# Editing an antibody Fv against a PspA/IM30 family protein

The target was a PspA/IM30 family protein from a Solirubrobacterales bacterium: MGIFGRGGSGGRERRAMRKHLEELDDLRRKNLGELGRMTVEMSREGSFDRRLLSEKAGEVASIDREADLVARGIEEGLSLEELEDLARREDGSSSAAAE

The starting binder was an antibody Fv with these heavy and light variable domains: VH: EVQLVQSGAEVKKPGASVKVSCKASGYSYLSSATHWVRQAPGQGLEWIGGIVLNYGYRIYRRKFQGRVTMTADTSTSTVYMELSSLRSEDTAVYYCARYVLGIEEYWGQGTLVTVSS VL: DVQVTQSPSSLSASVGDRVTITCRSSQSVDEGSSSNDLSWYLHKPGKAPQLLIYEASDRASGVPDRFSGSGSGTDFTLTISSLQPEDFATYYCMQKHRFLWTFGQGTKVEIK

A model of the two together, with the target as the first chain:
């Protein structure tokens, strides 16, 4: 069973979204630190692995996209279910089919 | 509603490895953390480590660093925990737990791992 | 490393008794981060742990009102106001700090 009961929009869900934003920010800082460490080491070796750097940067970008979604959910007063639906739509695959 | 289903019980000899799976039946486009917790006979709950499924981030309890590896297959929403160099003290029930947004907590049914010669 | 210590290790009680379990952490939960929390779990043999209290004092969905949590900083308390037959179990506090989990050693509540 889930930790939080059904129908729990409002204060409980908003508090959880803010907690999730803090966790994403921490994860972002960790990934940026790793990216920086990798870049410095590659600079010392005189050889940059662009694909590896791009993969790590892509992970940071993905974290930023999710943080933006969660922040929008908080500002717009979305429920968890509505936030999940927004995340699904922003994945981008279904909007391409509509063209 | 998410359900976590773990792989079946395992019997292993000392020095071997075991890999336990934890599959979520639902899908979420939001990141989630999966944690592994065990309970040996007569002992309390012991956290092993965790993985953030969508971002590949891993953190292990210091006691297990060097012996544990957590991996994920995001396409099947499955997390794996591999514990190597098994000892008799590793005999325990292993649980996975998954958190979405820090709101929803789901636990797997547990996997008994028995290490005996 | 964070250490979490429960007291008592075990206790004997009768149905209807008020039960109090304490939890002390070596690292404060209040230090400016909502990613830190203190949770309480119920665990019975053969079943997965069940979350009772999160964020020190909030009851999880479906958890009866007889369970309450209190405390802040490093000192926390779980209270069962009137023990029921289904409450005989082992109870754990757990401190979450970011993605790191630390369980207390557990408190076994037994029938007197």
């Amino acid at each position: 069973m889930g930790i939080f009961g059904r129908g729990g929009s409002g204060g409980r869900e908003r508090r959880a979204m803010r907690k999730h934003l803090e966790e994403l920010d921490d994860l972002r800082r960790k990934n940026l630190g790793e990216l920086g460490r990798m870049t410095v080491e590659m600079s010392r070796e005189g050889s940059f692995d662009r694909r590896l750097l791009s993969e790590k940067a892509g992970e940071v970008a993905s974290i930023d996209r999710e943080a933006d979604l969660v922040a929008r959910g908080i500002e717009e007063g979305l429920s968890l279910e509505e936030l999940e639906d927004l995340a699904r739509r922003e994945d981008g695959s279904s909007s391409a089919a509509a063209e | 509603e998410v359900q976590l289903v773990q792989s079946g019980a395992e019997v292993k000899k000392p020095g071997a490895s075991v890999k336990v799976s934890c599959k979520a039946s639902g899908y979420s486009y939001l990141s989630s953390a999966t944690h592994w917790v065990r309970q040996a006979p007569g002992q309390g709950l012991e956290w092993i480590g965790g993985i953030v499924l969508n971002y590949g981030y891993r953190i292990y309890r210091r006691k297990f660093q060097g012996r544990v590896t957590m991996t994920a297959d995001t396409s099947t929403s499955t997390v794996y925990m591999e514990l190597s160099s098994l000892r008799s003290e590793d005999t325990a029930v292993y649980y996975c737990a998954r958190y979405v947004l820090g709101i929803e907590e789901y636990w797997g049914q547990g996997t008994l791992v028995t290490v005996s010669s | 490393d964070v250490q979490v210590t429960q007291s008592p290790s075990s206790l004997s009680a009768s149905v209807g008794d008020r039960v109090t379990i304490t939890c002390r952490s070596s690292q404060s939960v209040d230090e400016g981060s909502s990613s830190n929390d203190l949770s309480w779990y119920l665990h019975k043999p053969g079943k997965a742990p069940q979350l009772l209290i999160y964020e020190a004092s909030d009851r999880a969905s479906g958890v009866p009102d007889r369970f309450s949590g209190s405390g802040s900083g490093t000192d926390f308390t779980l209270t069962i106001s009137s023990l029921q037959p289904e409450d005989f179990a082992t109870y754990y506090c757990m401190q979450k700090h970011r993605f790191l989990w630390t369980f207390g050693q557990g408190t076994k509540v037994e029938i007197k």

The site was largely helical and rich in charged side chains. The light chain met target Arg12, Arg15, Lys19, Glu22, Glu23 and Asp26, while the heavy chain covered target His20 and Leu27 and reached Glu66 and the stretch from Leu80 to Asp91. Binder residues are always labelled heavy or light here, and unlabelled residues belong to the target. Numbering runs sequentially along each chain, not by an antibody scheme.

Nothing was measured experimentally; all structures and binding effects were computational predictions. Each mutant was made from, and compared with, the best design so far, called the reference.

## CDR-H1 and the light-chain loops near Glu22

The first mutant, heavy Ser31 to Arg, scored below the starting reference. In CDR-H1, the serine had hydrogen-bonded to His20 and Glu66, also holding Glu66 through its backbone. Arginine formed salt bridges with Glu66 and Glu84, but the pose shifted, breaking hydrogen bonds from heavy Tyr29 to Glu84 and from heavy Tyr55 to Ser62 and Glu66. The long side chain probably fitted poorly despite its suitable charge.

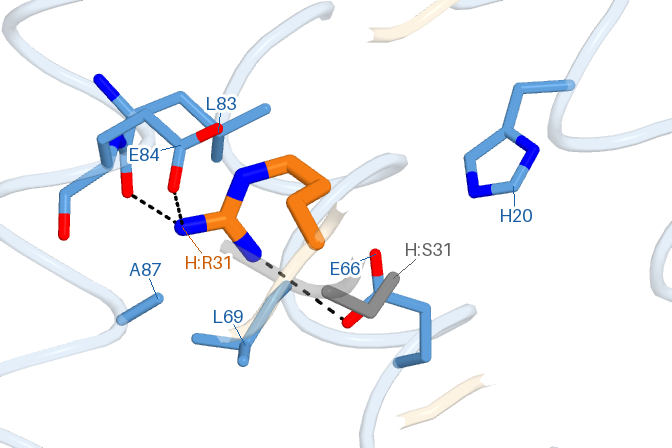
Heavy Ser31 (gray) to Arg (orange), with the old binder laid onto the new pose and target His20, Glu66, Leu69, Leu83, Glu84 and Ala87 in blue. Throughout, dashed lines are the polar contacts of just the one model drawn; the text goes by what most predictions agree on, which may be fewer bonds.

Light Lys96 to Trp, in CDR-L3, left predicted affinity about the same. The lysine had made no lasting contact, whereas tryptophan rested against Lys19 and Glu23, and light Ser35 gained a hydrogen bond to Glu22. These additions brought no clear benefit, and the edit was not kept.

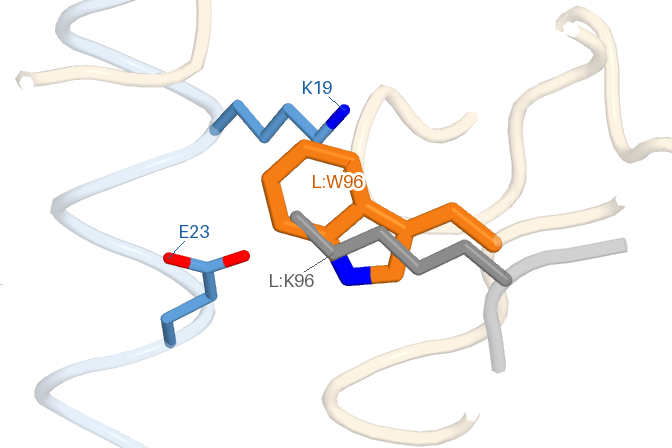
Light Lys96 to Trp beside target Lys19 and Glu23.

Light Ser34 to Leu, in CDR-L1, was predicted to boost binding. Leucine gave up the serine's side-chain hydrogen bond to Glu22, kept the backbone one, and extended the packing from Lys19 to Arg18. Light Asp58 also gained a salt bridge with Arg12. Arginine and lysine have long hydrocarbon stems, which plausibly gave leucine a nonpolar surface to lie on. This mutant became the reference.

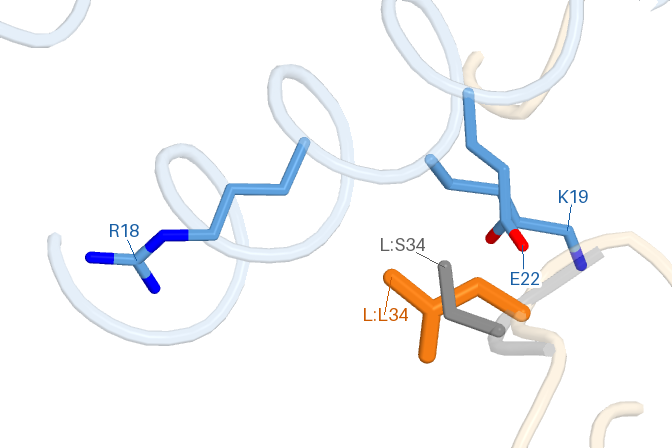
Light Ser34 to Leu with target Arg18, Lys19 and Glu22.

Heavy Leu30 to His together with light Ser35 to His scored far below the new reference. The leucine had lain against Leu83, and the serine's backbone had bonded to Glu22. The mutant could not be placed reliably on the target, so its contacts were unknown. A polar ring may have suited the Leu83 surface poorly, but either edit could have been responsible, and both were dropped.

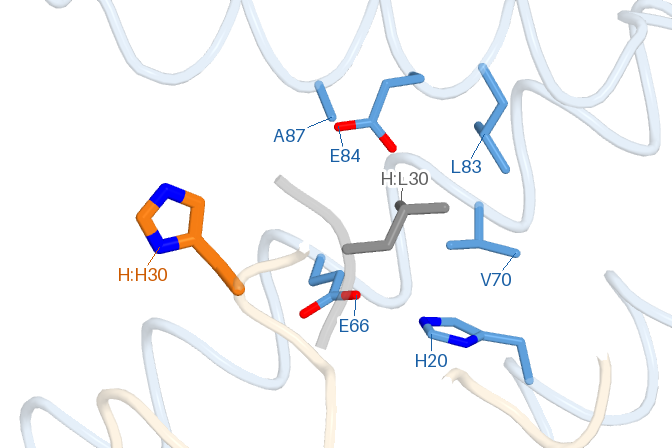
Heavy Leu30 to His, with the mutant laid onto the earlier design's pose, among target His20, Glu66, Val70, Leu83, Glu84 and Ala87.

## CDR-H3 and the first loop of each chain

With heavy Glu104 to Ile and light Ser35 to Gly, predicted affinity decreased. The CDR-H3 glutamate had formed a salt bridge with Arg6 and the serine a backbone bond to Glu22; neither replacement held a steady contact. Heavy Ile103 also left Leu80, and light Ser33 and light Asp58 lost their bonds to Glu22 and Arg12. Gains at His20 and Lys19 evidently did not compensate. The two edits' effects could not be separated, and neither was kept.

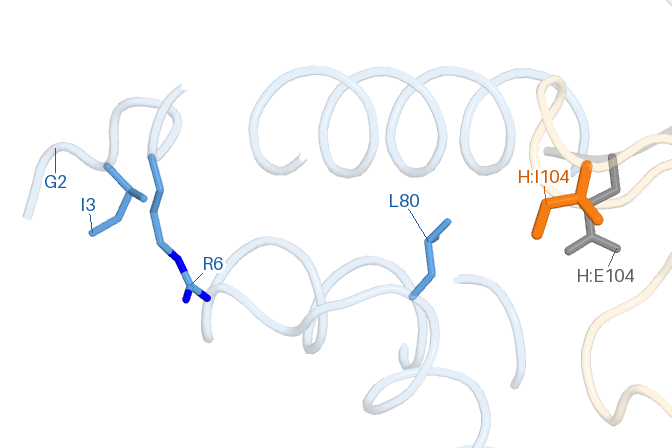
Heavy Glu104 to Ile with target Gly2, Ile3, Arg6 and Leu80.

Light Ser33 to Asn was inferior by the score and was discarded. The serine had hydrogen-bonded to Glu22, which asparagine only grazed, and the bridge from light Asp58 to Arg12 disappeared. Both side chains can donate hydrogen bonds, so the difference may have lain in how the larger amide fitted this loop.

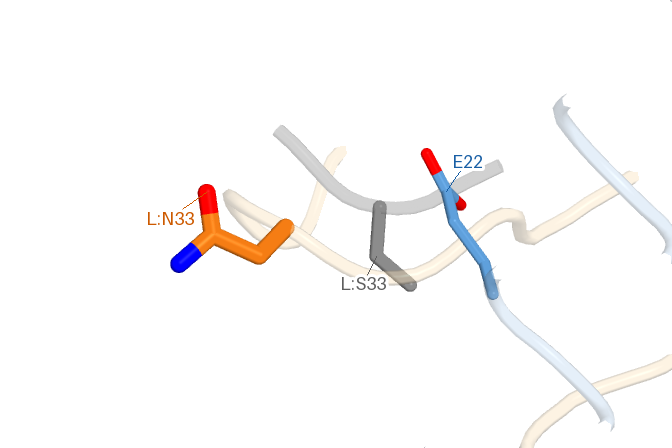
Light Ser33 to Asn next to target Glu22.

Heavy Tyr29 to Lys combined with heavy Leu101 to Phe scored above the reference. In CDR-H1, lysine preserved the packing against Ala87, Arg88 and Asp91, lost a backbone bond to Glu84 and added a salt bridge with Asp91. In CDR-H3, phenylalanine retained the backbone bond to His20 and the packing against His20 and Glu23, and also reached Leu24. Elsewhere, light Ser35 and light Asp58 lost their bonds to Glu22 and Arg12. The new charge pair, the broader hydrophobic contact or both could have explained the gain. Both edits joined light Leu34 in the reference.

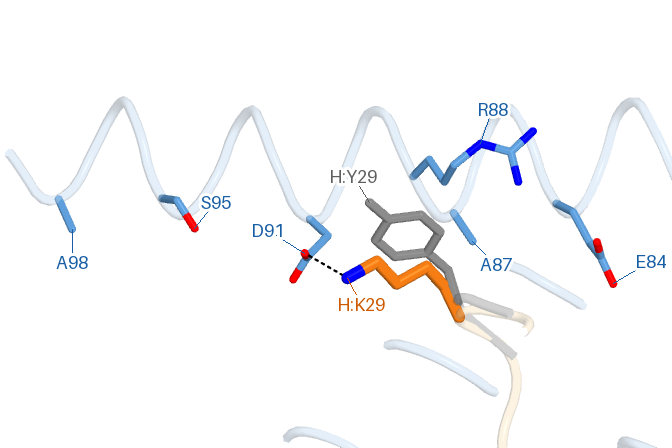
Heavy Tyr29 to Lys with target Glu84, Ala87, Arg88, Asp91, Ser95 and Ala98.

## CDR-H2, the target's N-terminus and the Asp26 patch

Heavy Gly56 to Asn with heavy Glu105 to Asp was predicted to diminish binding. At the CDR-H2 position, glycine and asparagine alike only brushed Glu59. In CDR-H3, aspartate lost the glutamate's packing against Ile3. The pose moved, separating heavy Tyr99 from Glu23 and breaking the backbone bond from heavy Phe101 to His20, although heavy Leu30 and heavy Phe101 found some new packing. The pair was set aside, and this mutant alone could not apportion the loss.

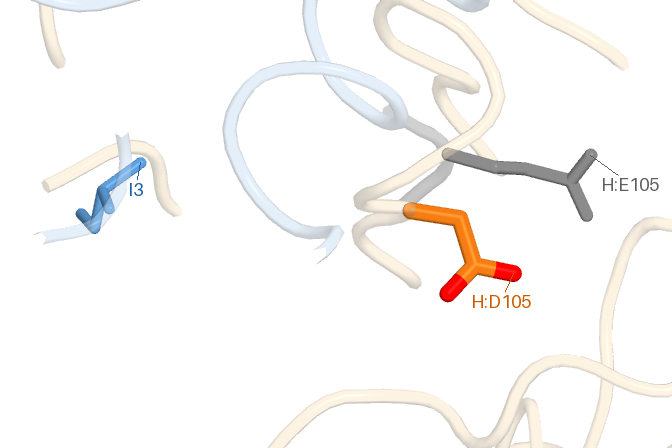
Heavy Glu105 to Asp beside target Ile3.

Heavy Asn54 to Lys scored level with the reference. This CDR-H2 position went from having no stable partner to forming a salt bridge with Glu66, while heavy Glu105 and heavy Tyr106 lost their packing against Met1, Gly2 and Ile3. The changes may have cancelled, or the bridge may have been worth little, since charges must shed water to pair. The edit was not adopted.

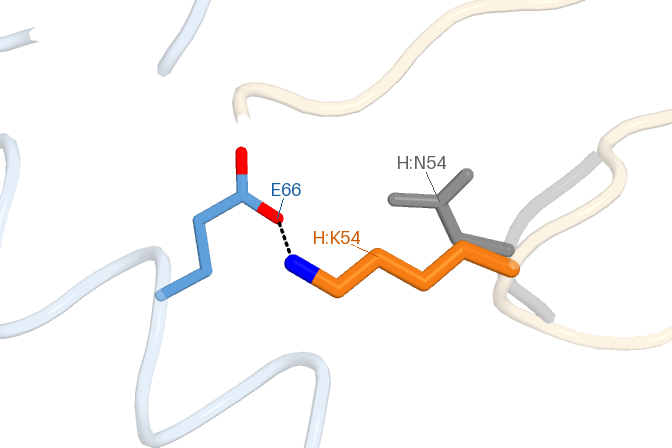
Heavy Asn54 to Lys with target Glu66.

Light Glu31 to Arg plus light Arg98 to Lys made no appreciable difference to predicted binding. The CDR-L1 position had no steady contact with either charge. In CDR-L3, arginine had bridged to Asp26 while sitting near the positive Arg29 and Lys30; lysine merely skimmed Asp26 and Lys30, perhaps giving up attraction and repulsion together. CDR-L1 gained backbone bonds to Lys19 and Glu22, but light Asp37 lost its bridge to Lys19. The reference stood.

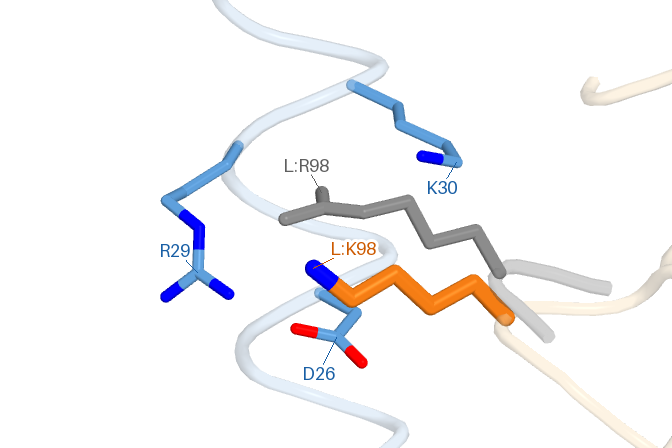
Light Arg98 to Lys with target Asp26, Arg29 and Lys30.

Heavy Glu105 to Asp, made alone, scored below the reference and was rejected. Again the Ile3 contact vanished, the pose shifted, and heavy Tyr99 and heavy Phe101 lost their hydrogen bonds to Glu23 and His20. Removing a single methylene was thus enough, even with the charge conserved. Because other mutants had lost the Ile3 contact without penalty, the wider disturbance of CDR-H3 was the likelier cause.

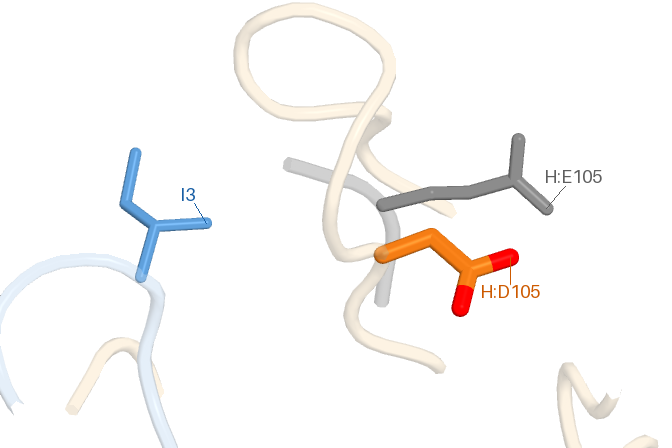
The single edit heavy Glu105 to Asp, with target Ile3.

Light Tyr54 to Trp, a framework edit, was comparable to the reference by the score. Tyrosine had lain against Ile3 and Phe4, whereas the bulkier ring found no consistent contact. Heavy Glu104 lost Arg6, heavy Glu105 lost Ile3, and heavy Tyr55 lost its bond to Ser62. The contacts did not explain why these losses cost so little. Tyrosine stayed.

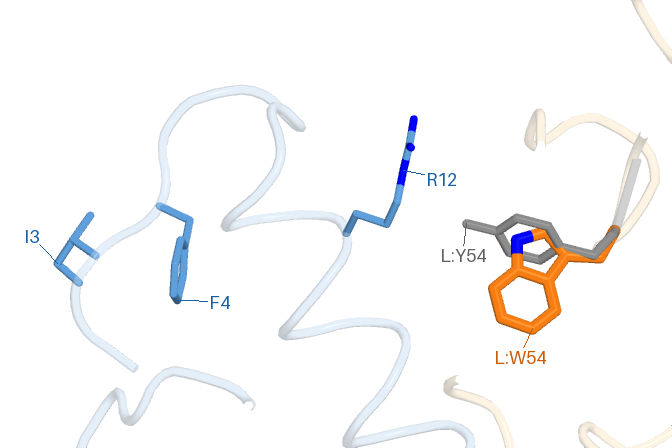
Light Tyr54 to Trp near target Ile3, Phe4 and Arg12.

Pairing heavy Asn54 to Lys with light Glu31 to Arg left predicted affinity essentially unchanged. The lysine again bridged to Glu66, and the arginine stayed clear of the target. Near the target's N-terminus, heavy Ile103 and light Tyr54 gained bonds to the backbone of Gly5 and Phe4, while some packing against Ile3 was lost. That loop seemed able to trade contacts at little cost. Neither edit was carried forward.

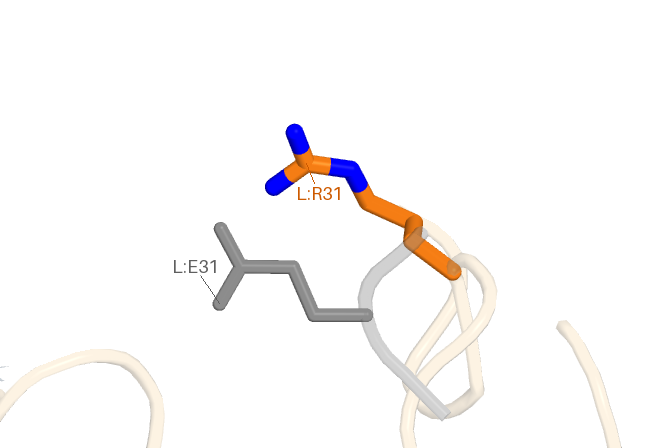
Light Glu31 to Arg, with the old binder laid onto the new pose and no target residue near enough to draw.

## The heavy-chain loops around Glu23 and Glu59

Heavy Ala33 to Pro with heavy Tyr99 to Gly was predicted to diminish binding sharply. Neither alanine nor proline made a steady contact. The tyrosine had pressed against Ile3 and Glu23 and hydrogen-bonded to Glu23, all of which glycine lost. The pose shifted, and heavy Phe101 lost its bond to His20 and its packing against Glu23 and Leu24. Removing the ring may have undermined CDR-H3, but proline could also have distorted CDR-H1. Both edits were discarded.

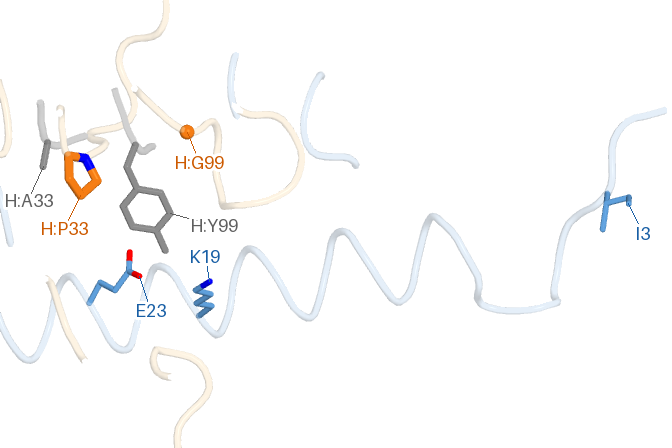
Heavy Tyr99 to Gly and heavy Ala33 to Pro, with target Ile3, Lys19 and Glu23.

Heavy Gly56 to Asn on its own scored about the same as the reference and was not retained. Glycine had brushed Glu59, and asparagine made only glancing contact with Lys56 and Glu59, while contacts with Gly2, Ile3 and Phe4 were reshuffled. This supported heavy Glu105 to Asp as the source of the loss when the two had been combined.

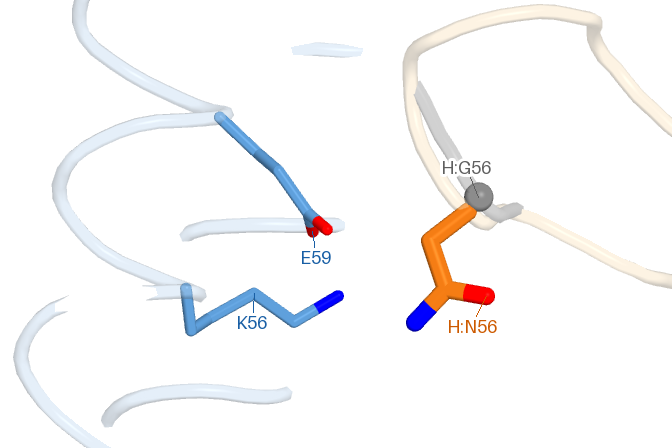
Heavy Gly56 to Asn near target Lys56 and Glu59.

## The light-chain edge near Arg29

Light Glu31 to Arg alone had no clear effect on predicted binding. Neither side chain engaged the target steadily, which probably explained why a full charge reversal was tolerated. Light Leu34 gained packing against Glu22, and light Leu51 came away from Ile3. The glutamate was kept.

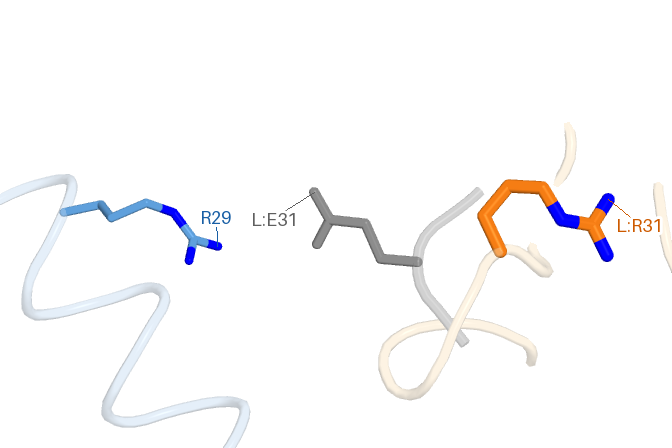
Light Glu31 to Arg with target Arg29.

Light Ala56 to Ile with light Arg98 to Lys was on a par with the reference by the score. The CDR-L2 position lacked a stable contact before and after. Lysine lost the Asp26 bridge and remained near the like-charged Arg29. New backbone bonds from light Leu34 to Lys19 and light Ser35 to Glu22 may have offset this and the losses at Ser62, Gly2 and Ile3. Neither edit was taken up.

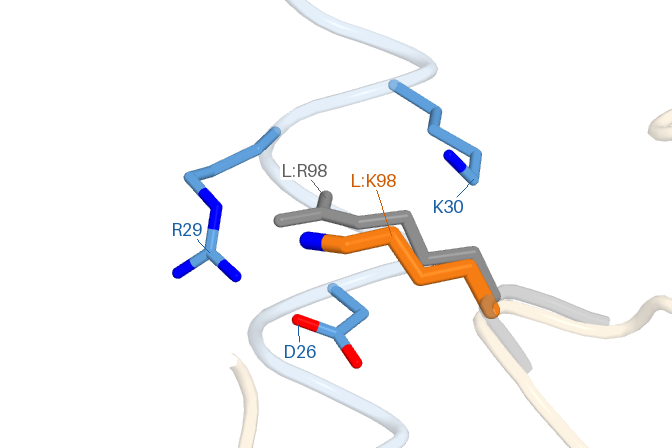
Light Arg98 to Lys in the double mutant, beside target Asp26, Arg29 and Lys30.

With light Arg98 to Lys alone, predicted affinity held about steady, and the reference remained. Here lysine kept the Asp26 bridge without crowding Arg29 or Lys30, yet gained no clear advantage. Light Ser33 lost its hydrogen bond to Glu22, suggesting that this bond alone might not have explained the earlier cost of asparagine there.

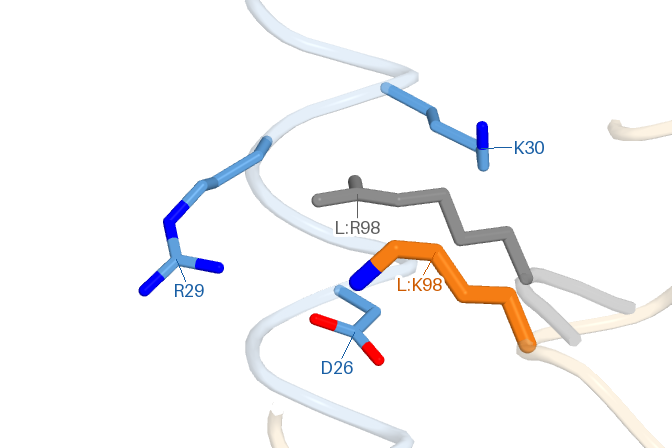
The single edit light Arg98 to Lys, with target Asp26, Arg29 and Lys30.

## The whole interface

The best design carried light Ser34 to Leu, heavy Tyr29 to Lys and heavy Leu101 to Phe. It scored far above the start, and its interface was predicted with confidence.

Its sequence was: VH: EVQLVQSGAEVKKPGASVKVSCKASGYSKLSSATHWVRQAPGQGLEWIGGIVLNYGYRIYRRKFQGRVTMTADTSTSTVYMELSSLRSEDTAVYYCARYVFGIEEYWGQGTLVTVSS VL: DVQVTQSPSSLSASVGDRVTITCRSSQSVDEGSLSNDLSWYLHKPGKAPQLLIYEASDRASGVPDRFSGSGSGTDFTLTISSLQPEDFATYYCMQKHRFLWTFGQGTKVEIK

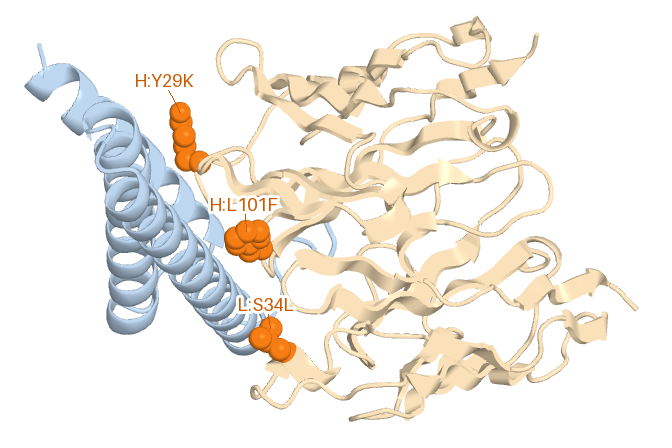
The final complex, with the target pale blue, the binder pale orange and the side chains that differ from the start as orange spheres.

At the centre of the site, the predictions favored an aromatic CDR-H3, with heavy Tyr99 on Glu23 and heavy Phe101 across His20, Glu23 and Leu24. Beside them, heavy Ile103 met Phe4, His20 and Leu80, and heavy Glu104 paired with Arg6. In CDR-H1 they favored a lysine at heavy 29 facing Asp91, a leucine at heavy 30 against Leu83 and a small hydrogen-bonding serine at heavy 31 facing Glu66. Heavy Lys29 and heavy Phe101 were supported only as a pair. Heavy Tyr55, heavy Tyr57 and light Phe99 surrounded Leu27 with aromatic rings, though none was tested.

On the light chain, the predictions favored serine at position 33 beside Glu22 and leucine at 34, although the leucine's contacts were no longer steady in the final model. Light Asp37 paired with Lys19, and either arginine or lysine served at light 98 near Asp26.

The predictions disfavored arginine at heavy 31, asparagine at light 33 and the shorter acid at heavy 105, as well as the double mutants that replaced heavy Leu30, heavy Tyr99 or heavy Glu104. Extra contacts from heavy 54 or light 96 earned nothing clear, and every mutant with a shifted pose scored lower. Overall, they favored extending packing and charge pairing from positions already on the target while leaving the pose intact.